Scientist: The target is a HigA family addiction module antidote protein from Bacteroidales: MSGRFLIYKGFYFSNKYCIFESLRLSLKTIMNKHQDIHIHPGEILLEDVIKPAGITIKEAAGMLKVSRLTLSKILNRRGGITPNIALRIEAVFGGKADFWLRLQRTYDLEEERRNLLLHPVHLEKFRYA

The starting minibinder is: DLLALAAFLLSRANGTPPGRTAKALAYEFEKLSEGGDDDEDLRREAFRMFERAAERYLEEIRQ

Folding the sequences together gives this model.
């Protein structure tokens, strides 16, 4: 395990095309499934940032200088990641605020696509003279 | 080739939390891979997050 894992990490940094080609085919399969990739960015924040950091939600809220209620709403899919929150996440945990906003946009669009399927509105495409 | 294996297994998985977030991150990375040059920093960030999530997913299913 350790030897293969270390070689894998080094291989990734040194051979972009071999790894990328293999990953691309597998990732295309994920994209081509019409499956519900409908994950609120709050779940990603919890599972891929807060938990791996080994801190509590209370501690994360303190570090972000937001109320625990505000953070809890985001983590429980009841609140969105605003630009202000995205910038705080970037400042405290690194990464890119733009990425968090992209995740939020993806979720919001899919949520609304589902709402329009349940409550259809007839719309006609605009035709330019 | 552990990331490629993880991506393949993720494409077939129904989700535990590490699998669900890794799938979402893989989706965003692939969308950004179709983007222009001004998305390069976001593409790298998406890949980094996917890589970490995929490694956690593989570790979970090994236990």
């Amino acid at each position: 395990m350790s030897g293969r894992f270390l070689i894998y990490k080094g291989f990734y940094f040194s051979n972009k095309y071999c790894i990328f080609e293999s990953l691309r085919l597998s990732l295309k399969t994920i994209m081509n499934k019409h499956q519900d990739i409908h994950i609120h960015p709050g779940e990603i924040l919890l599972e891929d940032v807060i938990k791996p950091a080994g801190i509590t939600i209370k501690e994360a809220a303190g570090m972000l200088k937001v109320s625990r209620l505000t953070l809890s709403k985001i983590l429980n899919r009841r609140g969105g990641i605003t630009p202000n929150i995205a910038l705080r996440i970037e400042a405290v945990f690194g990464g890119k605020a733009d990425f968090w906003l992209r995740l939020q946009r993806t979720y919001d669009l899919e949520e609304e696509r589902r709402n329009l399927l349940l409550h259809p509105v007839h719309l006609e495409k605009f035709r330019y003279a | 080739d552990l990331l490629a294996l993880a991506a393949f297994l993720l494409s077939r998985a129904n989700g535990t939390p590490p699998g669900r977030t890794a799938k979402a991150l893989a989706y965003e990375f692939e969308k950004l891979s179709e983007g222009g040059d001004d998305d390069e920093d976001l593409r790298r960030e998406a890949f980094r997050m996917f890589e970490r999530a995929a490694e956690r997913y593989l570790e979970e299913i090994r236990q």

Every structure and outcome here is a computed prediction, with nothing measured at the bench.

The first variant makes the binder swaps P17G, T21L, E28H and L42Y. What happens?

Colleague: Pro17 and Thr21 lie against target Glu47, with Thr21 also hydrogen bonding to target Asp48. Glu28 forms a salt bridge with target Arg102, and Leu42 covers target Phe99. Predicted affinity falls sharply, and no reliable pose emerges. Losing two polar anchors could explain it, though no swap is tested alone.

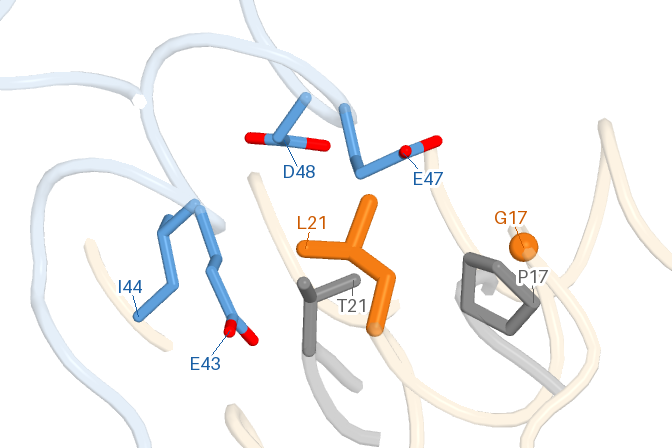
T21L and P17G beside target Glu43, Ile44, Glu47 and Asp48, with old side chains gray, new ones orange and target residues blue. The close-ups each come from a single predicted structure, whose polar contacts are dashed; a bond that most other predictions lack is treated as absent in the text.

Scientist: What about A7V with S33V?

Colleague: Ala7 grazes target Leu23, Ser26, Leu27 and Ile30, while Ser33 brushes target Phe20 and Arg24. The pair is predicted to destabilize the complex severely, leaving the binder's placement uncertain. Those light contacts don't explain so large an effect.

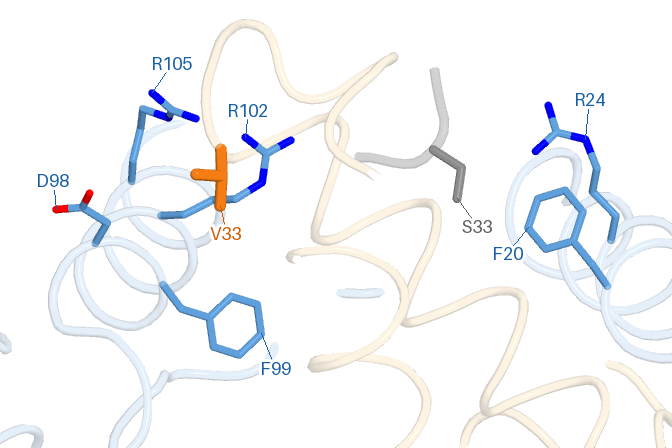
S33V laid onto the earlier pose, with target Phe20 and Arg24.

Scientist: And A7I, K23L, E30L and R62A?

Colleague: Ala7 and Lys23 skim target Ile30, Glu30 pairs with target Arg24, and Arg62 has no lasting contact. Predicted affinity is about unchanged. Ile7 now meets target Leu27 and Ile30, binder Leu23 meets target Ile37, and Leu30 rests on target Arg24, Leu27 and Lys28. Added nonpolar contact may offset the lost salt bridge.

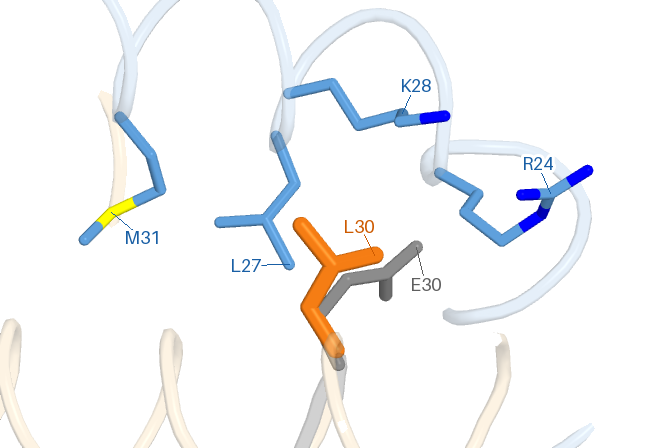
E30L among target Arg24, Leu27, Lys28 and Met31.

Scientist: How do K31W, S33Q, F47M and R56Y fare?

Colleague: Lys31 and Ser33 make only glancing contacts, but Phe47 sits on target Leu23, and Arg56 makes a salt bridge with target Asp48. There is a steep fall in predicted affinity, with no dependable structure. Tyrosine cannot replace arginine's charge beside that aspartate, which may contribute.

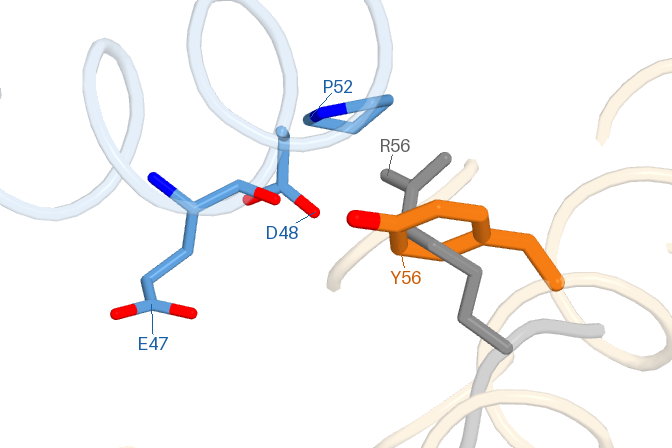
R56Y laid onto the earlier pose, near target Glu47, Asp48 and Pro52.

Scientist: Suppose the swaps are L2F, E28Y, L42F and F47W.

Colleague: Leu2 has no steady partner, Glu28 bonds with target Arg102 and Thr106, Leu42 touches target Phe99, and Phe47 touches target Leu23. This set is predicted to destabilize the complex greatly, and the pose is unresolved. Larger rings may crowd the interface while the salt bridge is sacrificed.

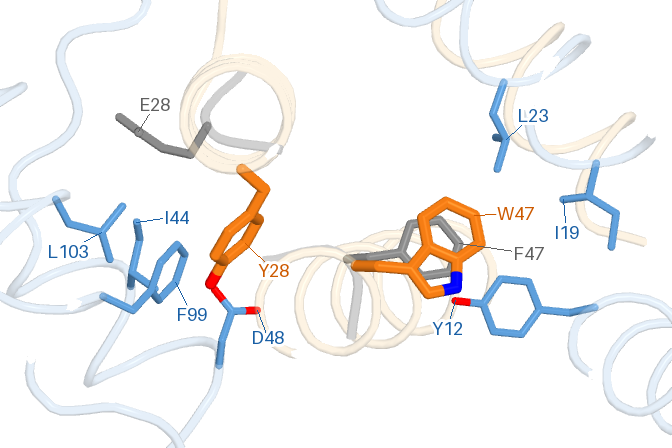
E28Y and F47W laid onto the earlier pose, with target Leu23, Phe99 and Leu103.

Scientist: What do P17K, K23V, Y27W and K31V do?

Colleague: Pro17 rests on target Glu47 and Tyr27 on target Met31 and Ile37, while both lysines touch lightly. Predicted affinity falls. The binder shifts, Lys17 has no steady contact, and Trp27 keeps only target Met31. The thinner packing may be responsible.

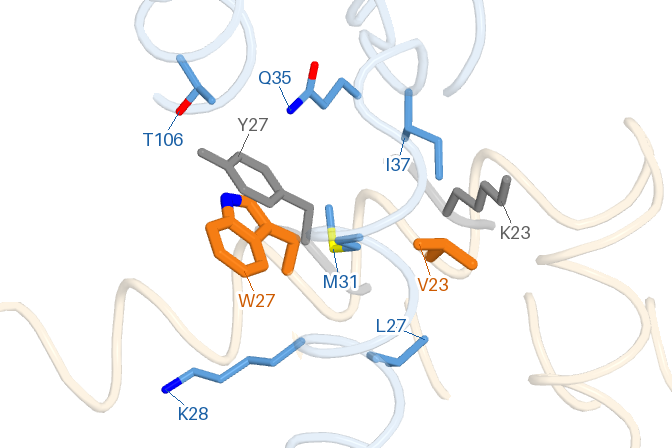
Y27W and K23V near target Leu27, Met31 and Ile37.

Scientist: Next, L10D, A46G, A53E and R62Q?

Colleague: Leu10 grazes target Ile30, Ala46 sits against target Phe99, Ala53 borders target Asp48, and Arg62 is free. Predicted affinity falls a long way, without a trustworthy pose. Glycine may loosen the third helix, and Glu53 could repel the target's aspartate.

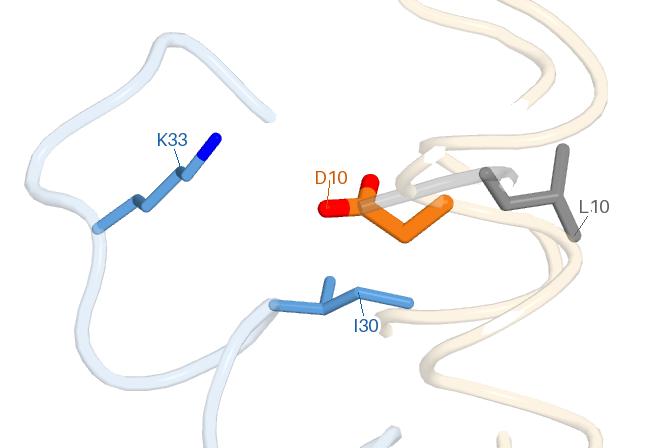
L10D laid onto the earlier pose, beside target Ile30 and Lys33.

Scientist: How about A26W and M49N?

Colleague: Ala26 just reaches target Leu27 and Ile30, and Met49 lies on target Phe99 and Trp100. The variant is predicted to destabilize the complex strongly, and no clear arrangement appears. Tryptophan may not fit alanine's space, and polar asparagine is probably a poor cover for two aromatic rings.

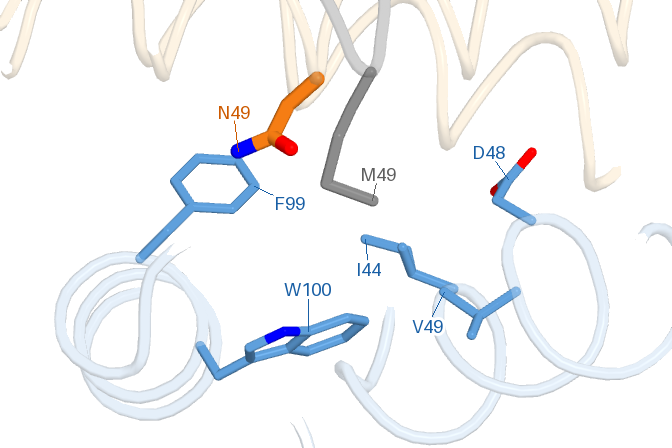
M49N laid onto the earlier pose, facing target Phe99 and Trp100.

Scientist: Take L2F, A7M, E30V and L32Q.

Colleague: Leu2 is unengaged and Ala7 nearly so. Glu30 contacts target Arg24, Leu27 and Met31, and Leu32 leans on target Arg102. Predicted affinity falls heavily. With no credible pose, I can only suggest that lost packing along the second helix plays a part.

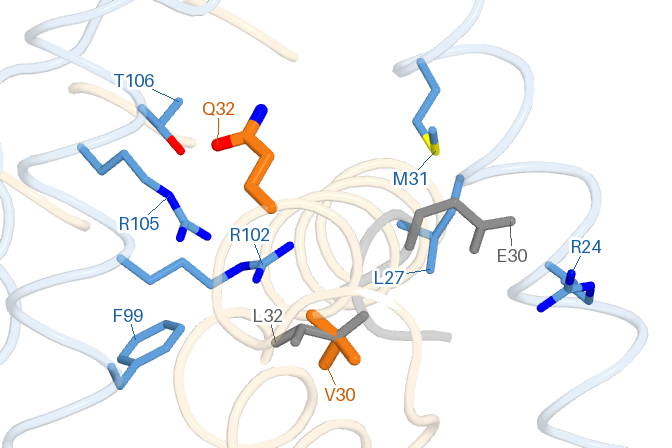
E30V and L32Q laid onto the earlier pose, with target Arg24, Leu27, Met31 and Arg102.

Scientist: What comes of D1T, L3R, R12V and R62Y?

Colleague: Of these, only Leu3 has a steady partner, target Leu23. The swaps are predicted to destabilize the complex. In a shifted pose, Val12 gains target Ile30, but Arg3 holds nothing, and binder Phe29 and Phe50 both leave target Leu27. Those hydrophobic losses probably outweigh the gains.

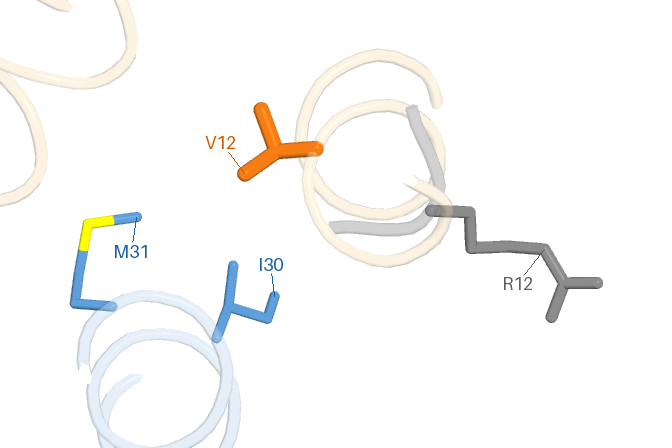
R12V near target Ile30 and Met31, with the old binder laid onto the new pose.

Scientist: And F8E with K31R?

Colleague: Phe8 brushes target Ser26, and Lys31 brushes target Met31 and Arg102. Here predicted affinity falls. Neither new side chain finds a steady partner, and the binder moves, again drawing its Phe29 and Phe50 off target Leu27. Peripheral swaps can apparently disturb central packing.

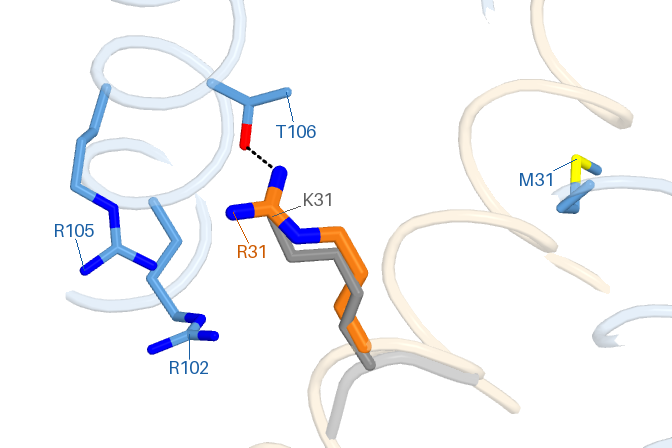
K31R with target Met31, Arg102, Arg105 and Thr106.

Scientist: Where do S33R, E34K, F47D and E55D lead?

Colleague: Ser33 and Glu34 border target Arg24, Phe47 covers target Leu23, and Glu55 has no regular contact. The fall in predicted affinity is large, and the pose is indeterminate. Two new positive charges might repel the target's arginine, while aspartate suits a leucine neighbor poorly.

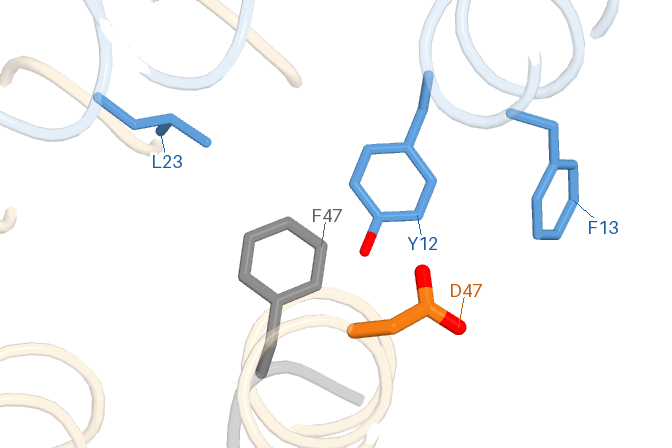
F47D laid onto the earlier pose, near target Tyr12, Phe13 and Leu23.

Scientist: What about L42G and A53G?

Colleague: Leu42 lies against target Asp98 and Phe99, and Ala53 skims target Asp48. These are predicted to destabilize the complex badly, with no settled placement. Glycine removes side-chain packing and makes helices more flexible, and either could matter. The starting sequence remains the best design so far.

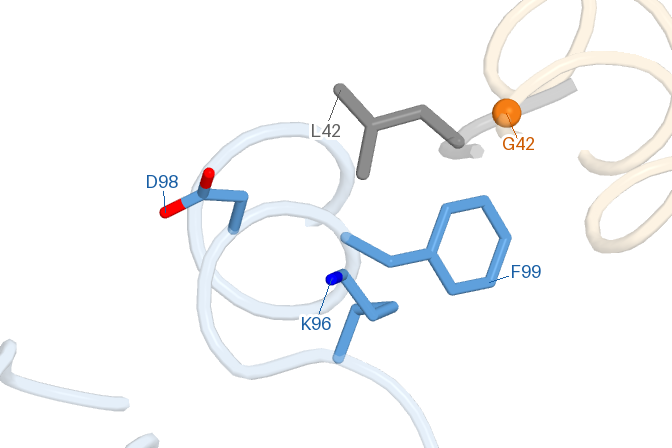
L42G laid onto the earlier pose, beside target Lys96, Asp98 and Phe99.

Scientist: How do P18K, K23L, Y27K and K31A turn out?

Colleague: Pro18 is free, Lys23 grazes target Ile30 and Ile37, Tyr27 covers target Met31 and Ile37, and Lys31 just reaches target Met31 and Arg102. Predicted affinity rises, making this the best design so far, so all four carry forward. Binder Leu23 settles against target His34 and Ile37, Lys27 keeps target Met31, and Lys18 and Ala31 touch only faintly. Binder Glu34 also gains a salt bridge with target Lys28. The new packing and charge pair may both help, but K23L also appears in a neutral variant and cannot take the credit alone.

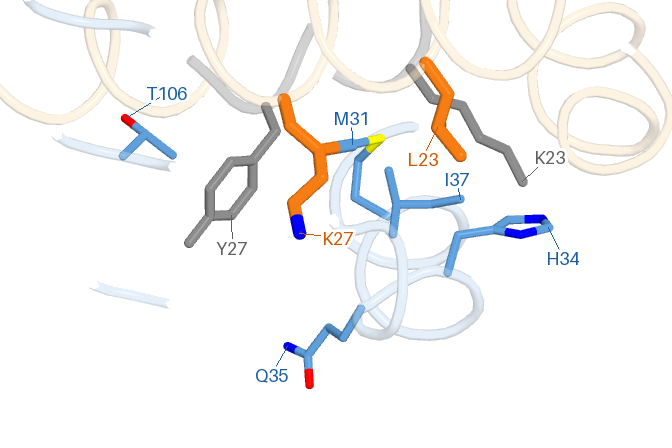
Y27K and K23L beside target Met31, His34 and Ile37.

Scientist: From there, E30L and E51V?

Colleague: Glu30 now rests on target Lys28, and Glu51 has no steady partner. Predicted affinity holds about level, so neither is kept. Leu30 spreads across target Arg24, Leu27, Lys28 and Met31, Val51 stays unengaged, and binder Arg56 loses its packing against target Asp48. Broader contact at position 30 seems insufficient here.

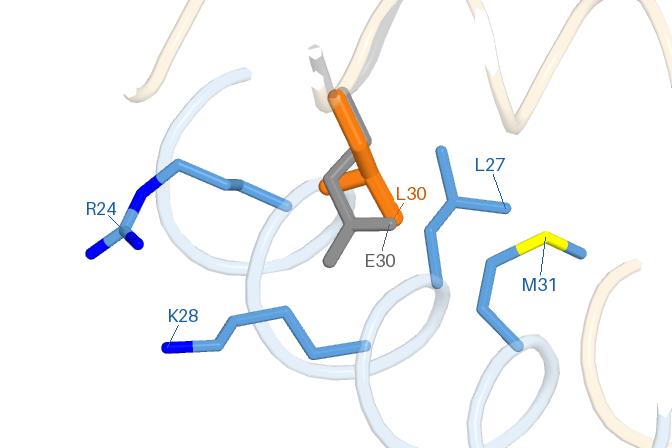
E30L with target Arg24, Leu27, Lys28 and Met31.

Scientist: And A7V, E30L, L32I and R43V?

Colleague: Ala7 skims target Ile30, Glu30 meets target Lys28, Leu32 meets target Arg102, and Arg43 is free. The combination is predicted to stabilize the complex and becomes the best design so far. Val7 engages target Leu23, Ser26 and Leu27, Leu30 spreads as before, and Ile32 adds target Phe99, while Val43 has no steady contact. Binder Glu34 picks up a salt bridge with target Arg24. Fuller hydrophobic packing is a plausible cause, though no swap is isolated.

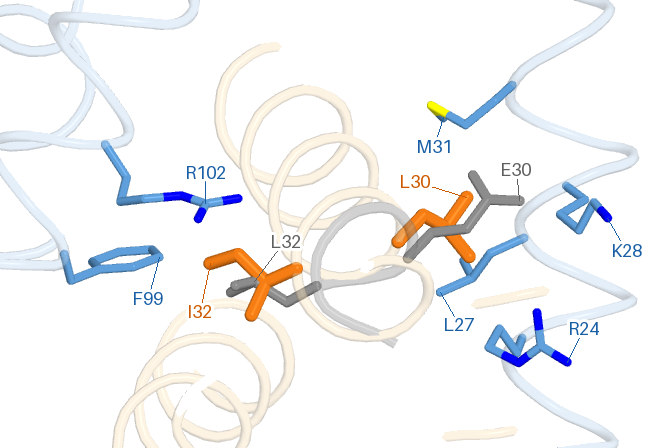
E30L and L32I with target Arg24, Leu27, Lys28, Met31, Phe99 and Arg102.

Scientist: What do V7I, D41E, F47R and L58A do to that design?

Colleague: Val7 has the contacts just described, Asp41 touches target Lys96, Phe47 covers target Phe20 and Leu23, and Leu58 is unengaged. Predicted affinity hardly moves, and the swaps are dropped. Ile7 meets target Leu23 and Ile30, and Glu41 forms a salt bridge with target Lys96, but Arg47 merely brushes target Phe20. Gains and losses may cancel.

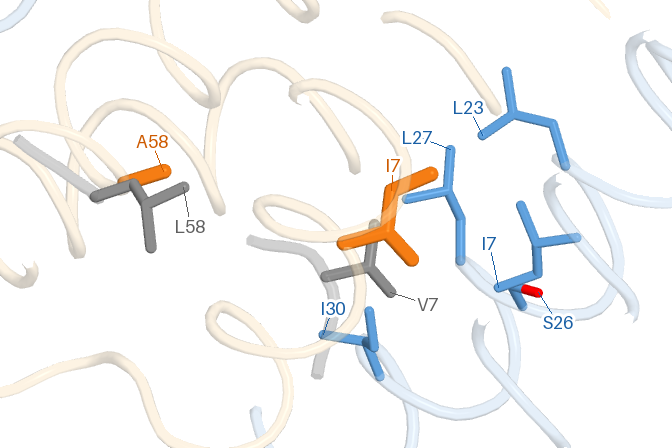
V7I and L58A, with target Leu23, Ser26, Leu27 and Ile30.

Scientist: Consider A13S and P17H.

Colleague: Ala13 grazes target His34, and Pro17 sits on target Glu47. There is no real change in predicted affinity, so the best design so far stands. Ser13 and His17 keep the same contacts, suggesting that proline itself is not essential.

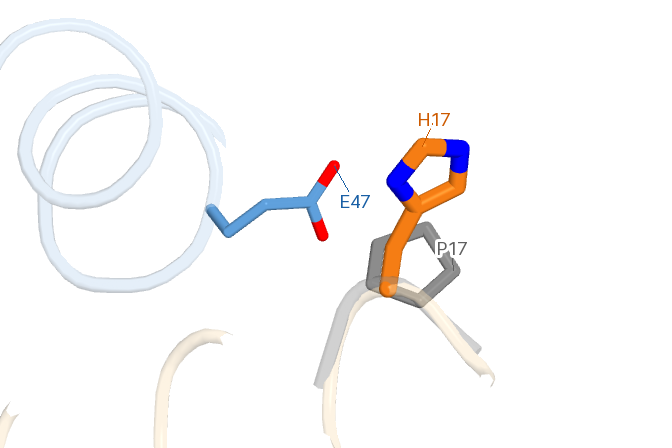
P17H beside target Glu47.

Scientist: What about L10A with S33V?

Colleague: Leu10 lightly touches target Ile30 and His34, and Ser33 skims target Arg24. Predicted affinity rises, and both swaps are kept. Val33 presses against target Arg24, while Ala10 has no steady contact. Binder Leu3, Val7 and Ser11 gain packing on target Leu23, Ile30 and His34 respectively, although some other contacts lapse. The smaller alanine may let the first helix reseat. Both A7V and S33V are now present despite their steep predicted loss on the starting sequence, so their effect seems to depend on the surrounding residues.

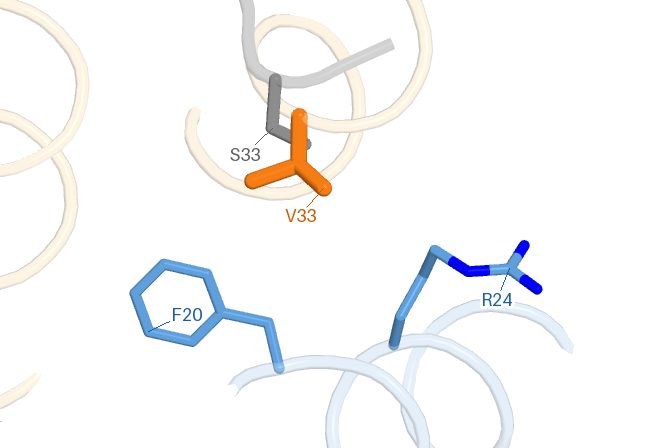
S33V beside target Phe20 and Arg24.

Scientist: Which design is best overall?

Colleague: That one, with predicted affinity far above the start and a confidently modelled interface. It carries A7V, L10A, P18K, K23L, Y27K, E30L, K31A, L32I, S33V and R43V.

Its sequence is: DLLALAVFLASRANGTPKGRTALALAKEFLAIVEGGDDDEDLVREAFRMFERAAERYLEEIRQ

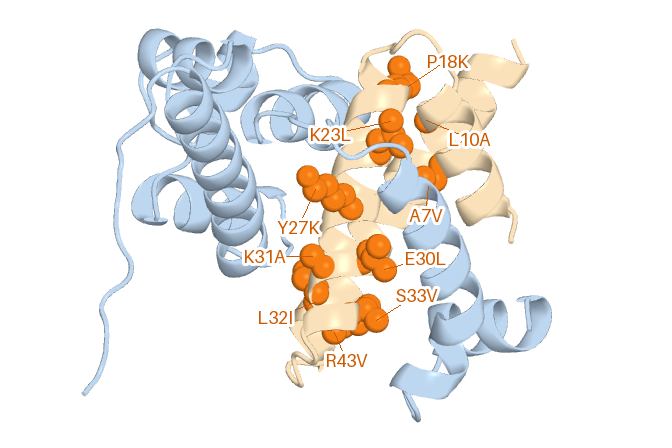
The whole final complex, with the target pale blue, the binder pale orange and side chains that differ from the start as orange spheres.

Scientist: So what does this target want from a binder?

Colleague: The predictions favor nonpolar cover over two patches. Around target Phe20, Leu23, Leu27, Ile30, Met31 and Ile37, the binder uses aliphatic side chains at 3, 7, 23 and 30 and phenylalanines at 29 and 50, with its Val33 on target Arg24 nearby. Around target Phe99, it uses Leu25, Ile32, Leu42, Ala46 and Met49.

They also favor matched polar partners: Glu28 with target Arg102 and Thr106, Glu34 with target Arg24 and Lys28, Arg20 with target Glu43, and Thr21 and Arg56 with target Asp48.

They disfavor variants that remove the polar anchors at 21, 28 or 56, put glycine in the third helix, set larger aromatics at 26 or 42, or bring like charges toward target Arg24 or Asp48. Shifts that pull the binder's phenylalanines off target Leu27 also accompany lower predicted affinity. All of this comes from grouped swaps, so each preference is an inference that may change with the neighboring residues.